# Fitting an antibody Fv to a Rhizobiaceae toxin

The antibody covers a mostly helical face of a toxin from a Rhizobiaceae bacterium, where acidic side chains surround aromatic and aliphatic ones, with a short strand alongside. All structures and binding outcomes here come from a model; none is measured.

Target: MARYRLSRIADQKIESIYEYSILRFGEAQADSYFLGLHDLFELLASNPLMGQEEPELGDGIRRFLYEAHIVFYRPMSDGVLILDLKGVRQR

Starting antibody: VH: EVQLQQSGPGLVKPSQTLSLTCAISGDSVSRVAVSWNWIRQSPSRGLEWLGRTRYTTKWYNDYAVSVKSRITINPDTSKNQFSLQLNSVTPEDTAVYYCARARKKVIRKQFYYTIDVWGQGTMVTVSS VL: QAVVTQPASVSGSPGQSITISCTGTSSDVRVLDGVSWYQQHPGKAPKLIIYEVDKRPSGISYRFSGSKSGNTASLTISGLQAEDEANYYCSSDNNPISFGGGTKVTVL

Folding the sequences together gives this model.
């Protein structure tokens, strides 16, 4: 079964964004957003090449837009490694 | 570093109310995406989750079915504490009581709650 | 009606590895998606040693590792030491959180 794993950086950012989203938008909307984000991670794990290549960040790194965030990841032999998330206005 | 310091009486008479307080240092009782929990431990029932209080846009409480009719958990933001009140106690309520912080996490399309910090424990005996 | 079960005791000699099981009582394997392990020495509060099946909090020895296969999660203690003698609890980190009955580890 294809799997996704979170880097330490991605895990920390997901937690921080989730807390911000609760304060800004309320728990129900934050929950829905982050359940959907993890659904995307599973889709990426099953389809590792569906994201756009991002050679400026390194070999094998890909990106995928999810709502307000860009997900950066690397294909792996058994799925994907989620490397980082950045807000769409964050560079 | 987050620490939880418990206080409250260790002896309570049957039919009275058990009251305990948990003071938080290194974190806030109103921090979102965490919850503030009470757990008890007895030889006959092992570890038993009793309930929690948590803040998002407002305060929410969740209580175990076994104690739901008798339990109240309250935050106190001015003192950075939360409390347990358990009404109408019997000797069956004799246990070591712990306060605890839990973090809310997503794993495989589900929400999970992991206790990462425990208070020191308070032995409460319910006896005449 | 425990959600998860554990053996009552496990023993080993210093330097050996031991494994403690945490088995779901139903066919719903989702109870093991979020599993934590706690160490409790006599007279002390429980301490988190493994969360999310196989992750160690900062400060927890590499000798502690977790895994899951089918309807069973496992805690492995390698290089067993005298201070590892304690009770160990698993939890199904669902809502509500459910604890196993505990396993007493004895170091021979």
């Amino acid at each position: 079964m294809a799997r996704y794993r979170l880097s330490r950086i991605a895990d920390q950012k997901i937690e921080s964004i989730y807390e911000y989203s609760i304060l800004r938008f309320g728990e129900a909307q934050a929950d829905s957003y982050f359940l959907g984000l993890h659904d995307l991670f599973e889709l990426l794990a099953s389809n590792p090449l569906m994201g756009q290549e991002e050679p400026e960040l390194g070999d094998g790194i890909r990106r995928f837009l999810y709502e307000a965030h860009i997900v950066f990841y690397r294909p792996m032999s058994d799925g994907v490694l989620i490397l980082d998330l950045k807000g769409v206005r964050q560079r | 570093e987050v620490q939880l310091q418990q206080s409250g009486p260790g002896l309570v008479k049957p039919s009275q109310t058990l009251s305990l307080t948990c003071a938080i240092s290194g974190d806030s009782v109103s921090r979102v995406a965490v919850s503030w929990n009470w757990i008890r431990q007895s030889p006959s029932r092992g570890l038993e989750w009793l309930g929690r209080t948590r803040y998002t846009t407002k305060w929410y409480n969740d209580y175990a079915v076994s104690v739901k009719s008798r339990i109240t958990i309250n935050p106190d933001t001015s003192k950075n504490q939360f409390s347990l009140q358990l009404n109408s106690v019997t000797p069956e309520d004799t246990a070591v009581y712990y306060c605890a912080r839990a973090r809310k996490k997503v794993i495989r399309k589900q929400f999970y709650y992991t206790i990462d910090v425990w208070g020191q424990g308070t032995m409460v005996t319910v006896s005449s | 009606q425990a959600v998860v079960t554990q053996p009552a005791s496990v023993s080993g000699s210093p330097g050996q590895s031991i494994t403690i099981s945490c088995t779901g009582t139903s066919s719903d394997v989702r109870v093991l998606d979020g599993v934590s392990w706690y160490q409790q020495h006599p007279g002390k509060a429980p301490k988190l040693i493994i969360y999310e099946v196989d992750k160690r909090p900062s400060g927890i020895s590499y000798r502690f590792s977790g895994s899951k296969s089918g309807n069973t999660a496992s805690l492995t203690i390698s290089g067993l030491q005298a201070e590892d003698e304690a009770n160990y609890y698993c939890s199904s980190d669902n809502n509500p959180i459910s604890f196993g009955g505990g396993t007493k580890v004895t170091v021979l």

Numbering is sequential along each chain. Antibody residues are marked VH or VL, and each mutant is built from and compared with the template, the best design so far.

## 1. VL 55

The first replacement is VL lysine 55 to arginine, in CDR-L2, where the lysine makes no lasting contact. The mutant is a better predicted binder than the template and takes its place.

Arginine only grazes target Leu6, while VH Thr56 leaves target Ile22 and VH Lys109 loosens from target Asp39. These contacts do not explain the gain.

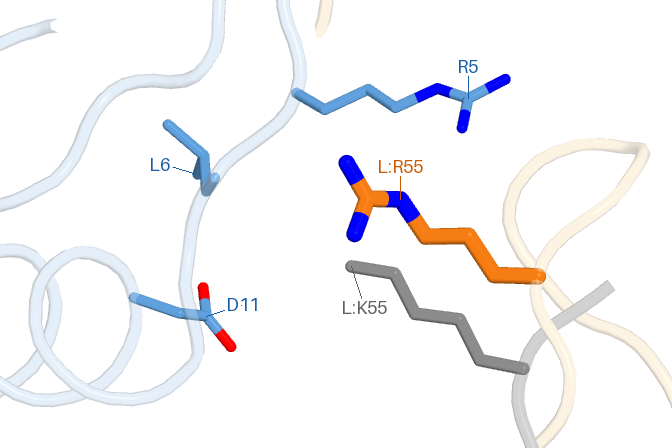
VL lysine 55 to arginine near target Arg5, Leu6 and Asp11, with the old side chain gray, the new one orange and target residues blue. Here and below, any dashes link polar atoms that lie close in one sampled model; the description keeps to bonds found in a majority of the models.

## 2. VH 57, 103 and 111

This mutant combines VH threonine 57 to serine, arginine 103 to leucine and phenylalanine 111 to leucine. The threonine brushes target Ile22; in CDR-H3, the arginine pairs with target Glu15 and the phenylalanine skims target Asp31. Together they greatly weaken predicted binding, so the template stays.

VH Leu111 rests against Asp31, but the other two positions lose contact. Leaving Glu15 without this salt bridge is a plausible cost.

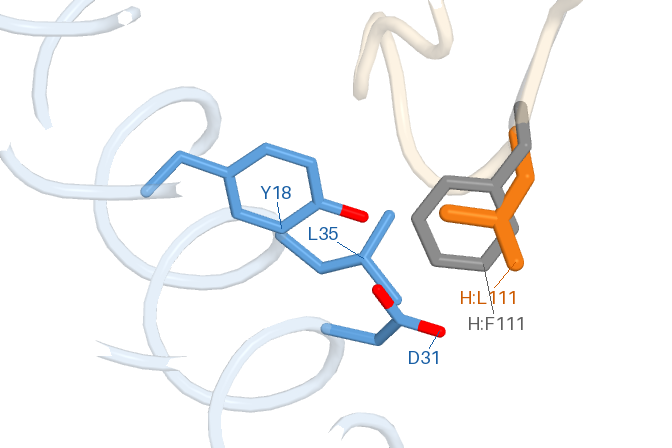
VH phenylalanine 111 to leucine beside target Tyr18, Asp31 and Leu35.

## 3. VH 54 and 108, VL 95

Next come VH arginine 54 to tyrosine, VH arginine 108 to asparagine and VL asparagine 95 to aspartate. The arginines form salt bridges with target Glu27 and Glu42 respectively; VL Asn95 has no stable partner. From what the model says, the combination likely diminishes binding and is dropped.

None of the new residues holds the target, though VH Lys109 returns to Asp39. Shedding positive charge and adding negative probably suits this acidic face poorly.

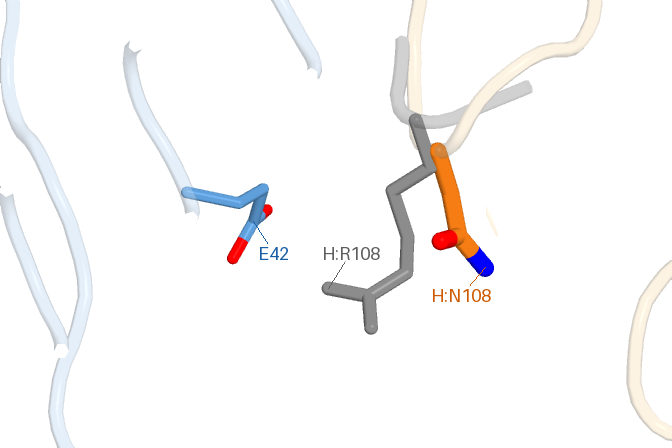
VH arginine 108 to asparagine near target Glu42.

## 4. VH 31, 33 and 57

The replacements are VH arginine 31 to lysine, alanine 33 to glycine and threonine 57 to glutamine. In CDR-H1, the arginine bridges target Glu15 and Glu19 and the alanine lies against target Tyr18; the threonine brushes Ile22. Computed affinity turns out lower, and the template stays.

VH Gln57 hydrogen-bonds to the backbone of target Leu23 and meets Gly26, but both CDR-H1 contacts fade. Lysine may not span the glutamates as arginine's broad guanidinium does, and glycine offers Tyr18 no side chain.

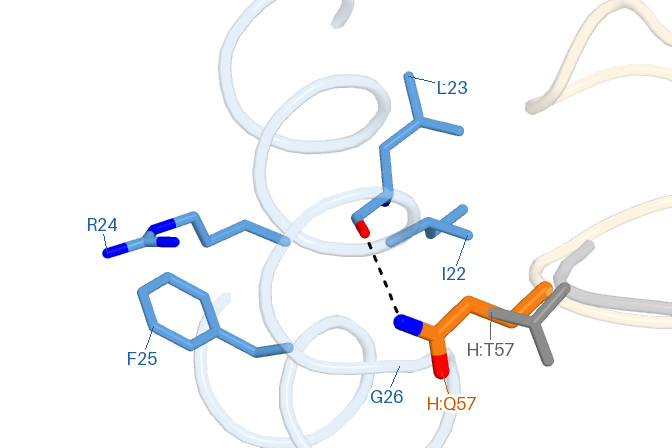
VH threonine 57 to glutamine beside target Ile22, Leu23 and Gly26.

## 5. VH 33, 105 and 109

Here the changes are VH alanine 33 to leucine, lysine 105 to arginine and lysine 109 to histidine. The alanine meets Tyr18, the first lysine pairs with target Asp11, and the second skims target Leu35 and Asp39. Per the model, the set probably boosts affinity, and all three carry forward.

VH Leu33 nestles among Glu15, Tyr18, Glu19 and Ile22, and VH Arg105 keeps the Asp11 bridge. VH His109 settles against Leu35 and hydrogen-bonds to Asp39. Fuller packing may outweigh a lost hydrogen bond from VH Lys104 to Tyr18, though no replacement is tested alone.

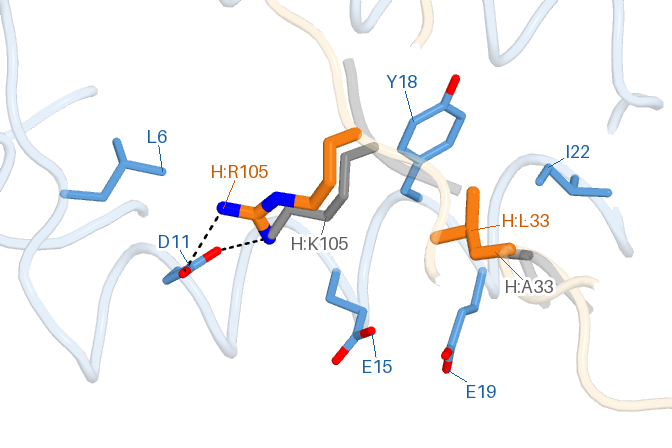
VH alanine 33 to leucine and lysine 105 to arginine with target Asp11, Glu15, Tyr18, Glu19 and Ile22.

## 6. VL 31

VL valine 31 to leucine alters a CDR-L1 residue that stands clear of the target. The mutant is predicted to bind about as well as the template, which is retained.

Leucine makes no lasting contact either, which probably explains the tie. A salt bridge appears between VL Asp54 and target Arg5 without evident benefit.

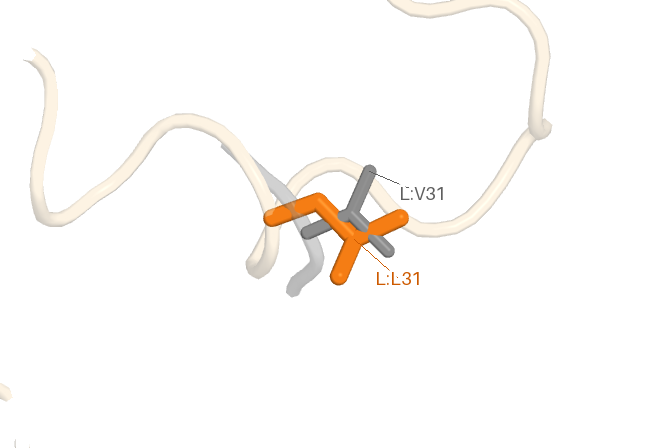
VL valine 31 to leucine, with no target residue close enough to draw.

## 7. VH 31 and 111, VL 55

This mutant carries VH arginine 31 to tyrosine, VH phenylalanine 111 to tyrosine and VL arginine 55 to lysine. VH Arg31 bridges Glu15 and Glu19, VH Phe111 lies against Asp31 and Leu35, and VL Arg55 is currently unengaged. The trio sharply weakens modelled binding and is discarded.

VH Tyr31 leans on Glu19 without a charge to offer, VH Tyr111 only grazes Asp31, and VL Lys55 finds no partner. The antibody shifts, losing packing against target Ile22 and His38. Lost charge pairing and an awkward hydroxyl could both contribute.

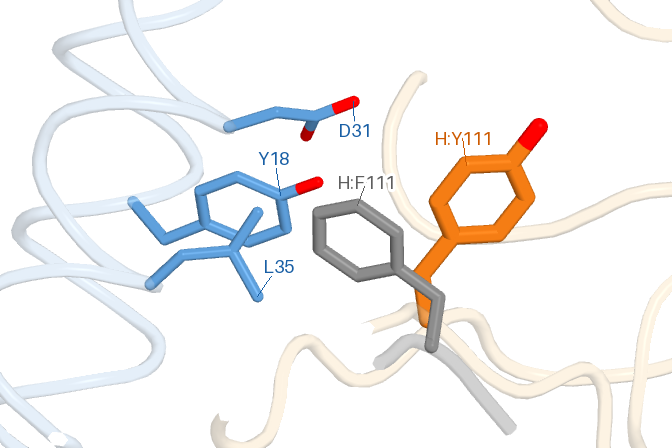
VH phenylalanine 111 to tyrosine beside target Tyr18, Asp31 and Leu35.

## 8. VH 31, 33 and 57

Now come VH arginine 31 to asparagine, leucine 33 to phenylalanine and threonine 57 to serine. The arginine holds Glu15 and Glu19, the leucine sits between Tyr18 and Ile22, and the threonine skims Ile22 and Gly26. From what the model says, these likely diminish binding, so none is kept.

VH Asn31 loses contact, and VH Phe33 trades Glu19 and Ile22 for target Phe34. VH Ser57, Thr56 and Tyr60 hydrogen-bond to Glu27, apparently too little to offset broken bridges, including VH Lys104 to Glu27 and VH Arg105 to Asp11.

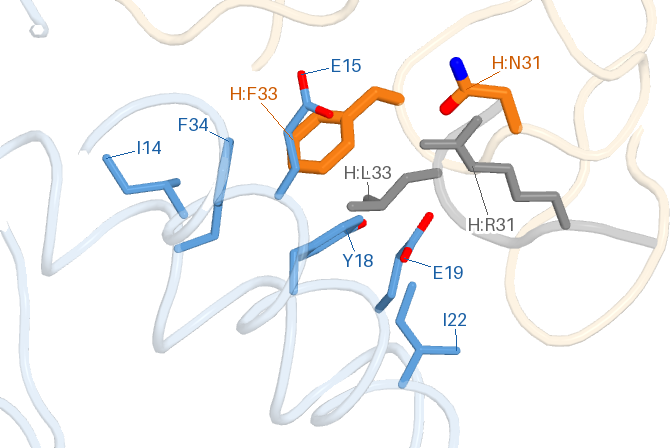
VH leucine 33 to phenylalanine and arginine 31 to asparagine near target Glu15, Tyr18, Glu19, Ile22 and Phe34.

## 9. VH 33 and 105, VL 55

VH leucine 33 to phenylalanine returns, with VH arginine 105 to lysine and VL arginine 55 to lysine. The leucine occupies its Tyr18 site, VH Arg105 pairs with Asp11, and VL Arg55 is free. Predicted affinity comes out lower, leaving the template in place.

VH Lys105 misses Asp11, and VL Lys55 brushes target Tyr4 and Arg5. VH Phe33 again reaches Phe34, while VH Val32 again loses Leu23 and VH Lys104 its Glu27 bridge. The repetition suggests that the bulky ring displaces neighbouring contacts.

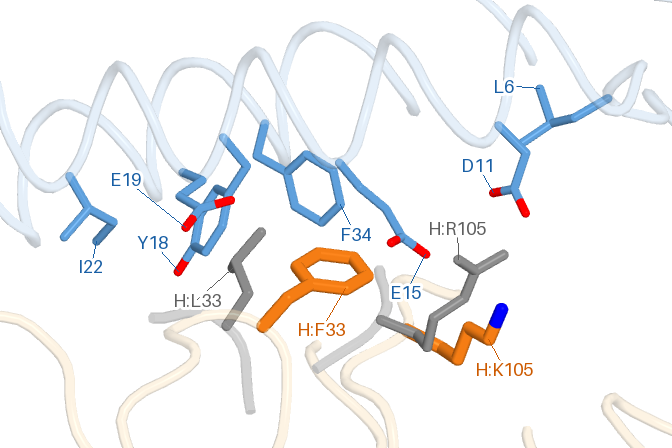
VH leucine 33 to phenylalanine and arginine 105 to lysine near target Asp11, Tyr18, Ile22 and Phe34.

## 10. VH 33, 54 and 109

The replacements are VH leucine 33 to alanine, arginine 54 to tyrosine and histidine 109 to arginine. They involve the packing around Tyr18, the Glu27 bridge and the hold on Leu35 and Asp39, respectively. Per the model, they probably lower affinity by a wide margin, and the template stays.

VH Ala33 retains only Tyr18, VH Tyr54 disengages, and the antibody moves. VH Arg109 pairs with Asp39 but leaves Leu35. One new bridge seems unable to cover these losses.

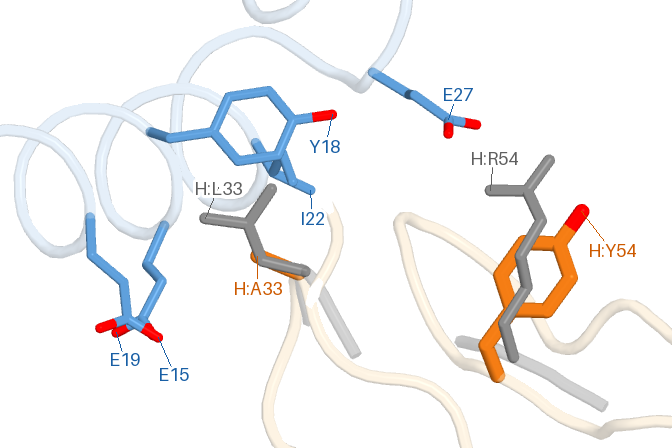
VH leucine 33 to alanine and arginine 54 to tyrosine near target Tyr18, Ile22 and Glu27.

## 11. VL 54

VL aspartate 54 to glutamate lengthens a CDR-L2 side chain here paired with target Arg3. The mutant is a worse predicted binder than the template and is set aside.

The salt bridge survives, so contacts do not explain the decline. The longer chain may pay more to hold still.

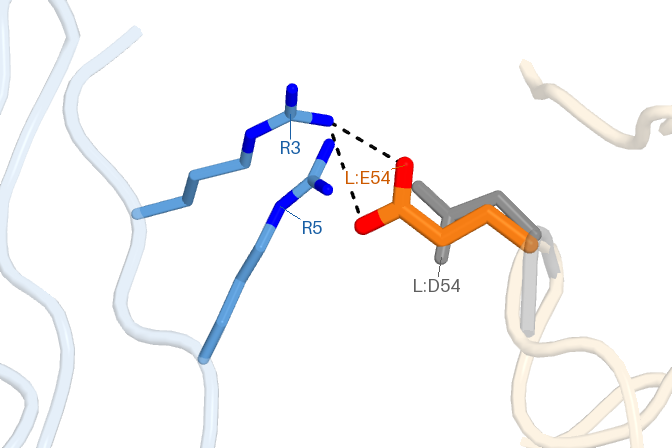
VL aspartate 54 to glutamate beside target Arg3 and Arg5.

## 12. VH 57 and 103

VH threonine 57 to leucine accompanies VH arginine 103 to tyrosine. The threonine skims Ile22 and Gly26, and the arginine bridges Glu15. The pair weakens predicted binding and is not kept.

VH Leu57 meets Leu23 and VH Thr56 hydrogen-bonds to Glu27, but VH Tyr103 merely brushes Glu15. As in mutant 2, an uncharged residue there may cost more than is gained elsewhere.

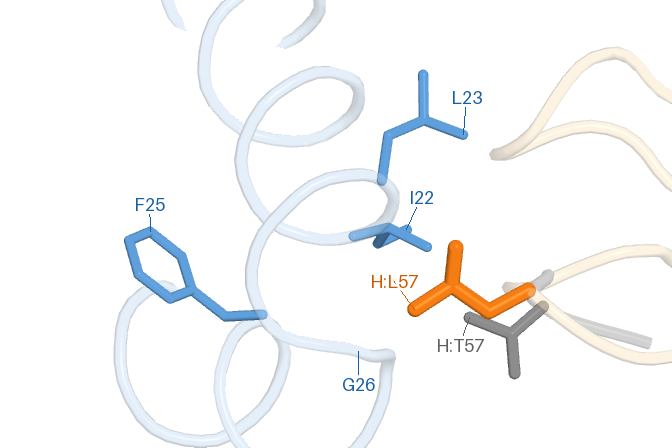
VH threonine 57 to leucine near target Ile22, Leu23 and Gly26.

## 13. VH 108 and VL 94

This mutant joins VH arginine 108 to glycine with VL asparagine 94 to glutamine. The arginine now only grazes Glu42, and the asparagine has no stable contact. From what the model says, the pair likely enhances binding, and it becomes the template.

The backbone of VH Gly108 hydrogen-bonds to Tyr4, while VH Val106 gains Tyr18 and a backbone hydrogen bond to His38. Glycine may let CDR-H3 settle in a way that arginine and asparagine do not. VL Gln94 stays off the target, but an indirect contribution remains possible.

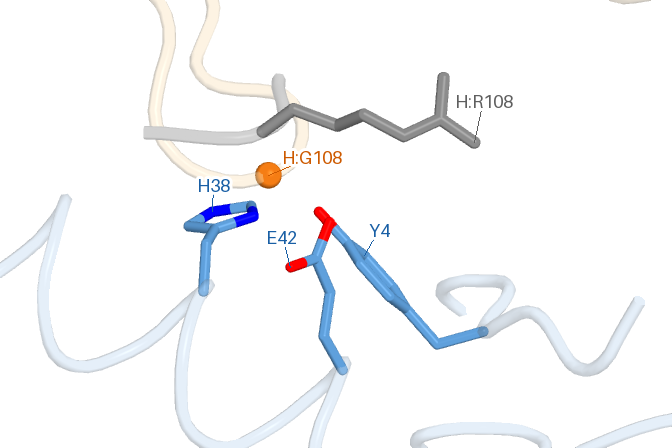
VH arginine 108 to glycine near target Tyr4, His38 and Glu42.

## 14. VH 33 and 106

The changes are VH leucine 33 to valine and valine 106 to leucine. Both original residues touch Tyr18, the leucine also reaching Ile22 and the valine Leu35 and His38. Computed affinity turns out far lower, and the template stays.

The model cannot place this mutant reliably, so its contacts are unknown. Shortening one side chain and lengthening the other may spoil a close fit.

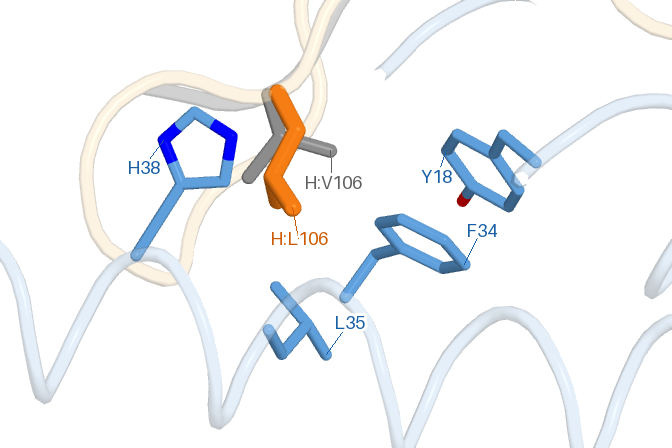
VH valine 106 to leucine, laid onto the template's pose, with target Tyr18, Phe34, Leu35 and His38.

## 15. VH 107, VL 93 and 95

Here the replacements are VH isoleucine 107 to valine, VL aspartate 93 to asparagine and VL asparagine 95 to isoleucine. The isoleucine skims Tyr4 and His38; neither CDR-L3 residue holds the target. Per the model, the set probably boosts affinity, and all three are kept.

VH Val107 makes the same light contacts, the VL positions remain unengaged, and VH Val106 loses Leu35. Contacts do not account for the gain, though removing a negative charge may help near an acidic target.

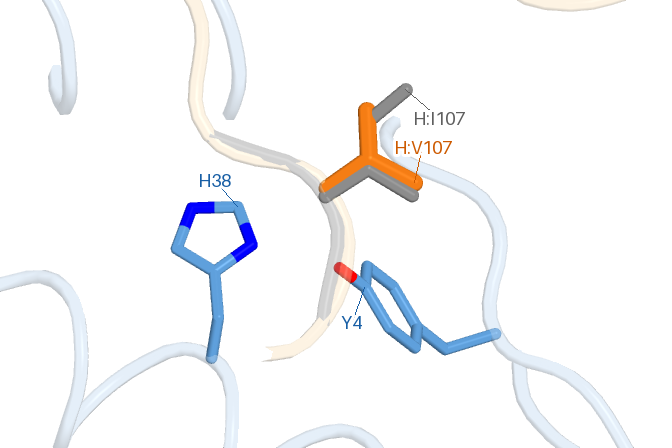
VH isoleucine 107 to valine beside target Tyr4 and His38.

## What the predictions favor

Mutant 15 is the best overall, with a confidently modelled interface and far stronger predicted binding than the start. It accumulates the replacements of mutants 1, 5, 13 and 15.

Final antibody: VH: EVQLQQSGPGLVKPSQTLSLTCAISGDSVSRVLVSWNWIRQSPSRGLEWLGRTRYTTKWYNDYAVSVKSRITINPDTSKNQFSLQLNSVTPEDTAVYYCARARKRVVGHQFYYTIDVWGQGTMVTVSS VL: QAVVTQPASVSGSPGQSITISCTGTSSDVRVLDGVSWYQQHPGKAPKLIIYEVDRRPSGISYRFSGSKSGNTASLTISGLQAEDEANYYCSSNQIPISFGGGTKVTVL

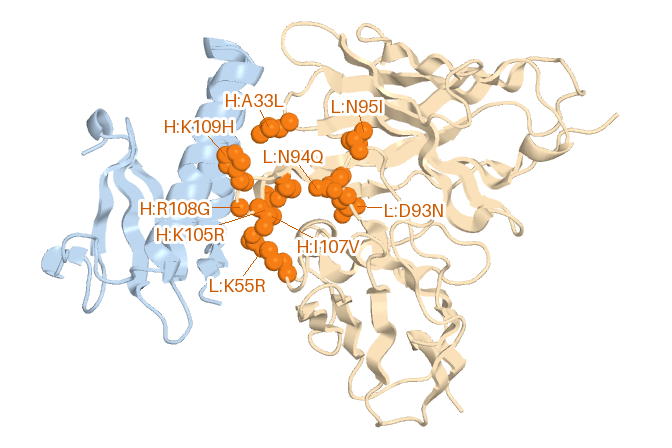
The final complex, with the target pale blue, the antibody pale orange and side chains that differ from the start as orange spheres.

The predictions favor positive charges facing the target's acids: VH Arg31 at Glu19, VH Arg103 at Glu15, VH Arg54 and Lys104 at Glu27, and VH Arg105 and VL Arg55 at Asp11. The target's basic strand is met by the short acid VL Asp54, finally paired with Arg5.

Between the charges, they favor closely sized hydrophobic side chains: VH Val32 against Ile22 and Leu23, VH Leu33 and Val106 around Tyr18, and VH Phe111 against Leu35. VH His109 supplies both packing and a hydrogen bond to Asp39, while VH Gly108 offers its backbone to Tyr4.

They disfavor uncharged residues at VH 31, 54 and 103, moving away from leucine at VH 33, and glutamate at VL 54. Only the VL 54 and 55 preferences rest on single replacements; the others are inferred from combinations and the modelled contacts.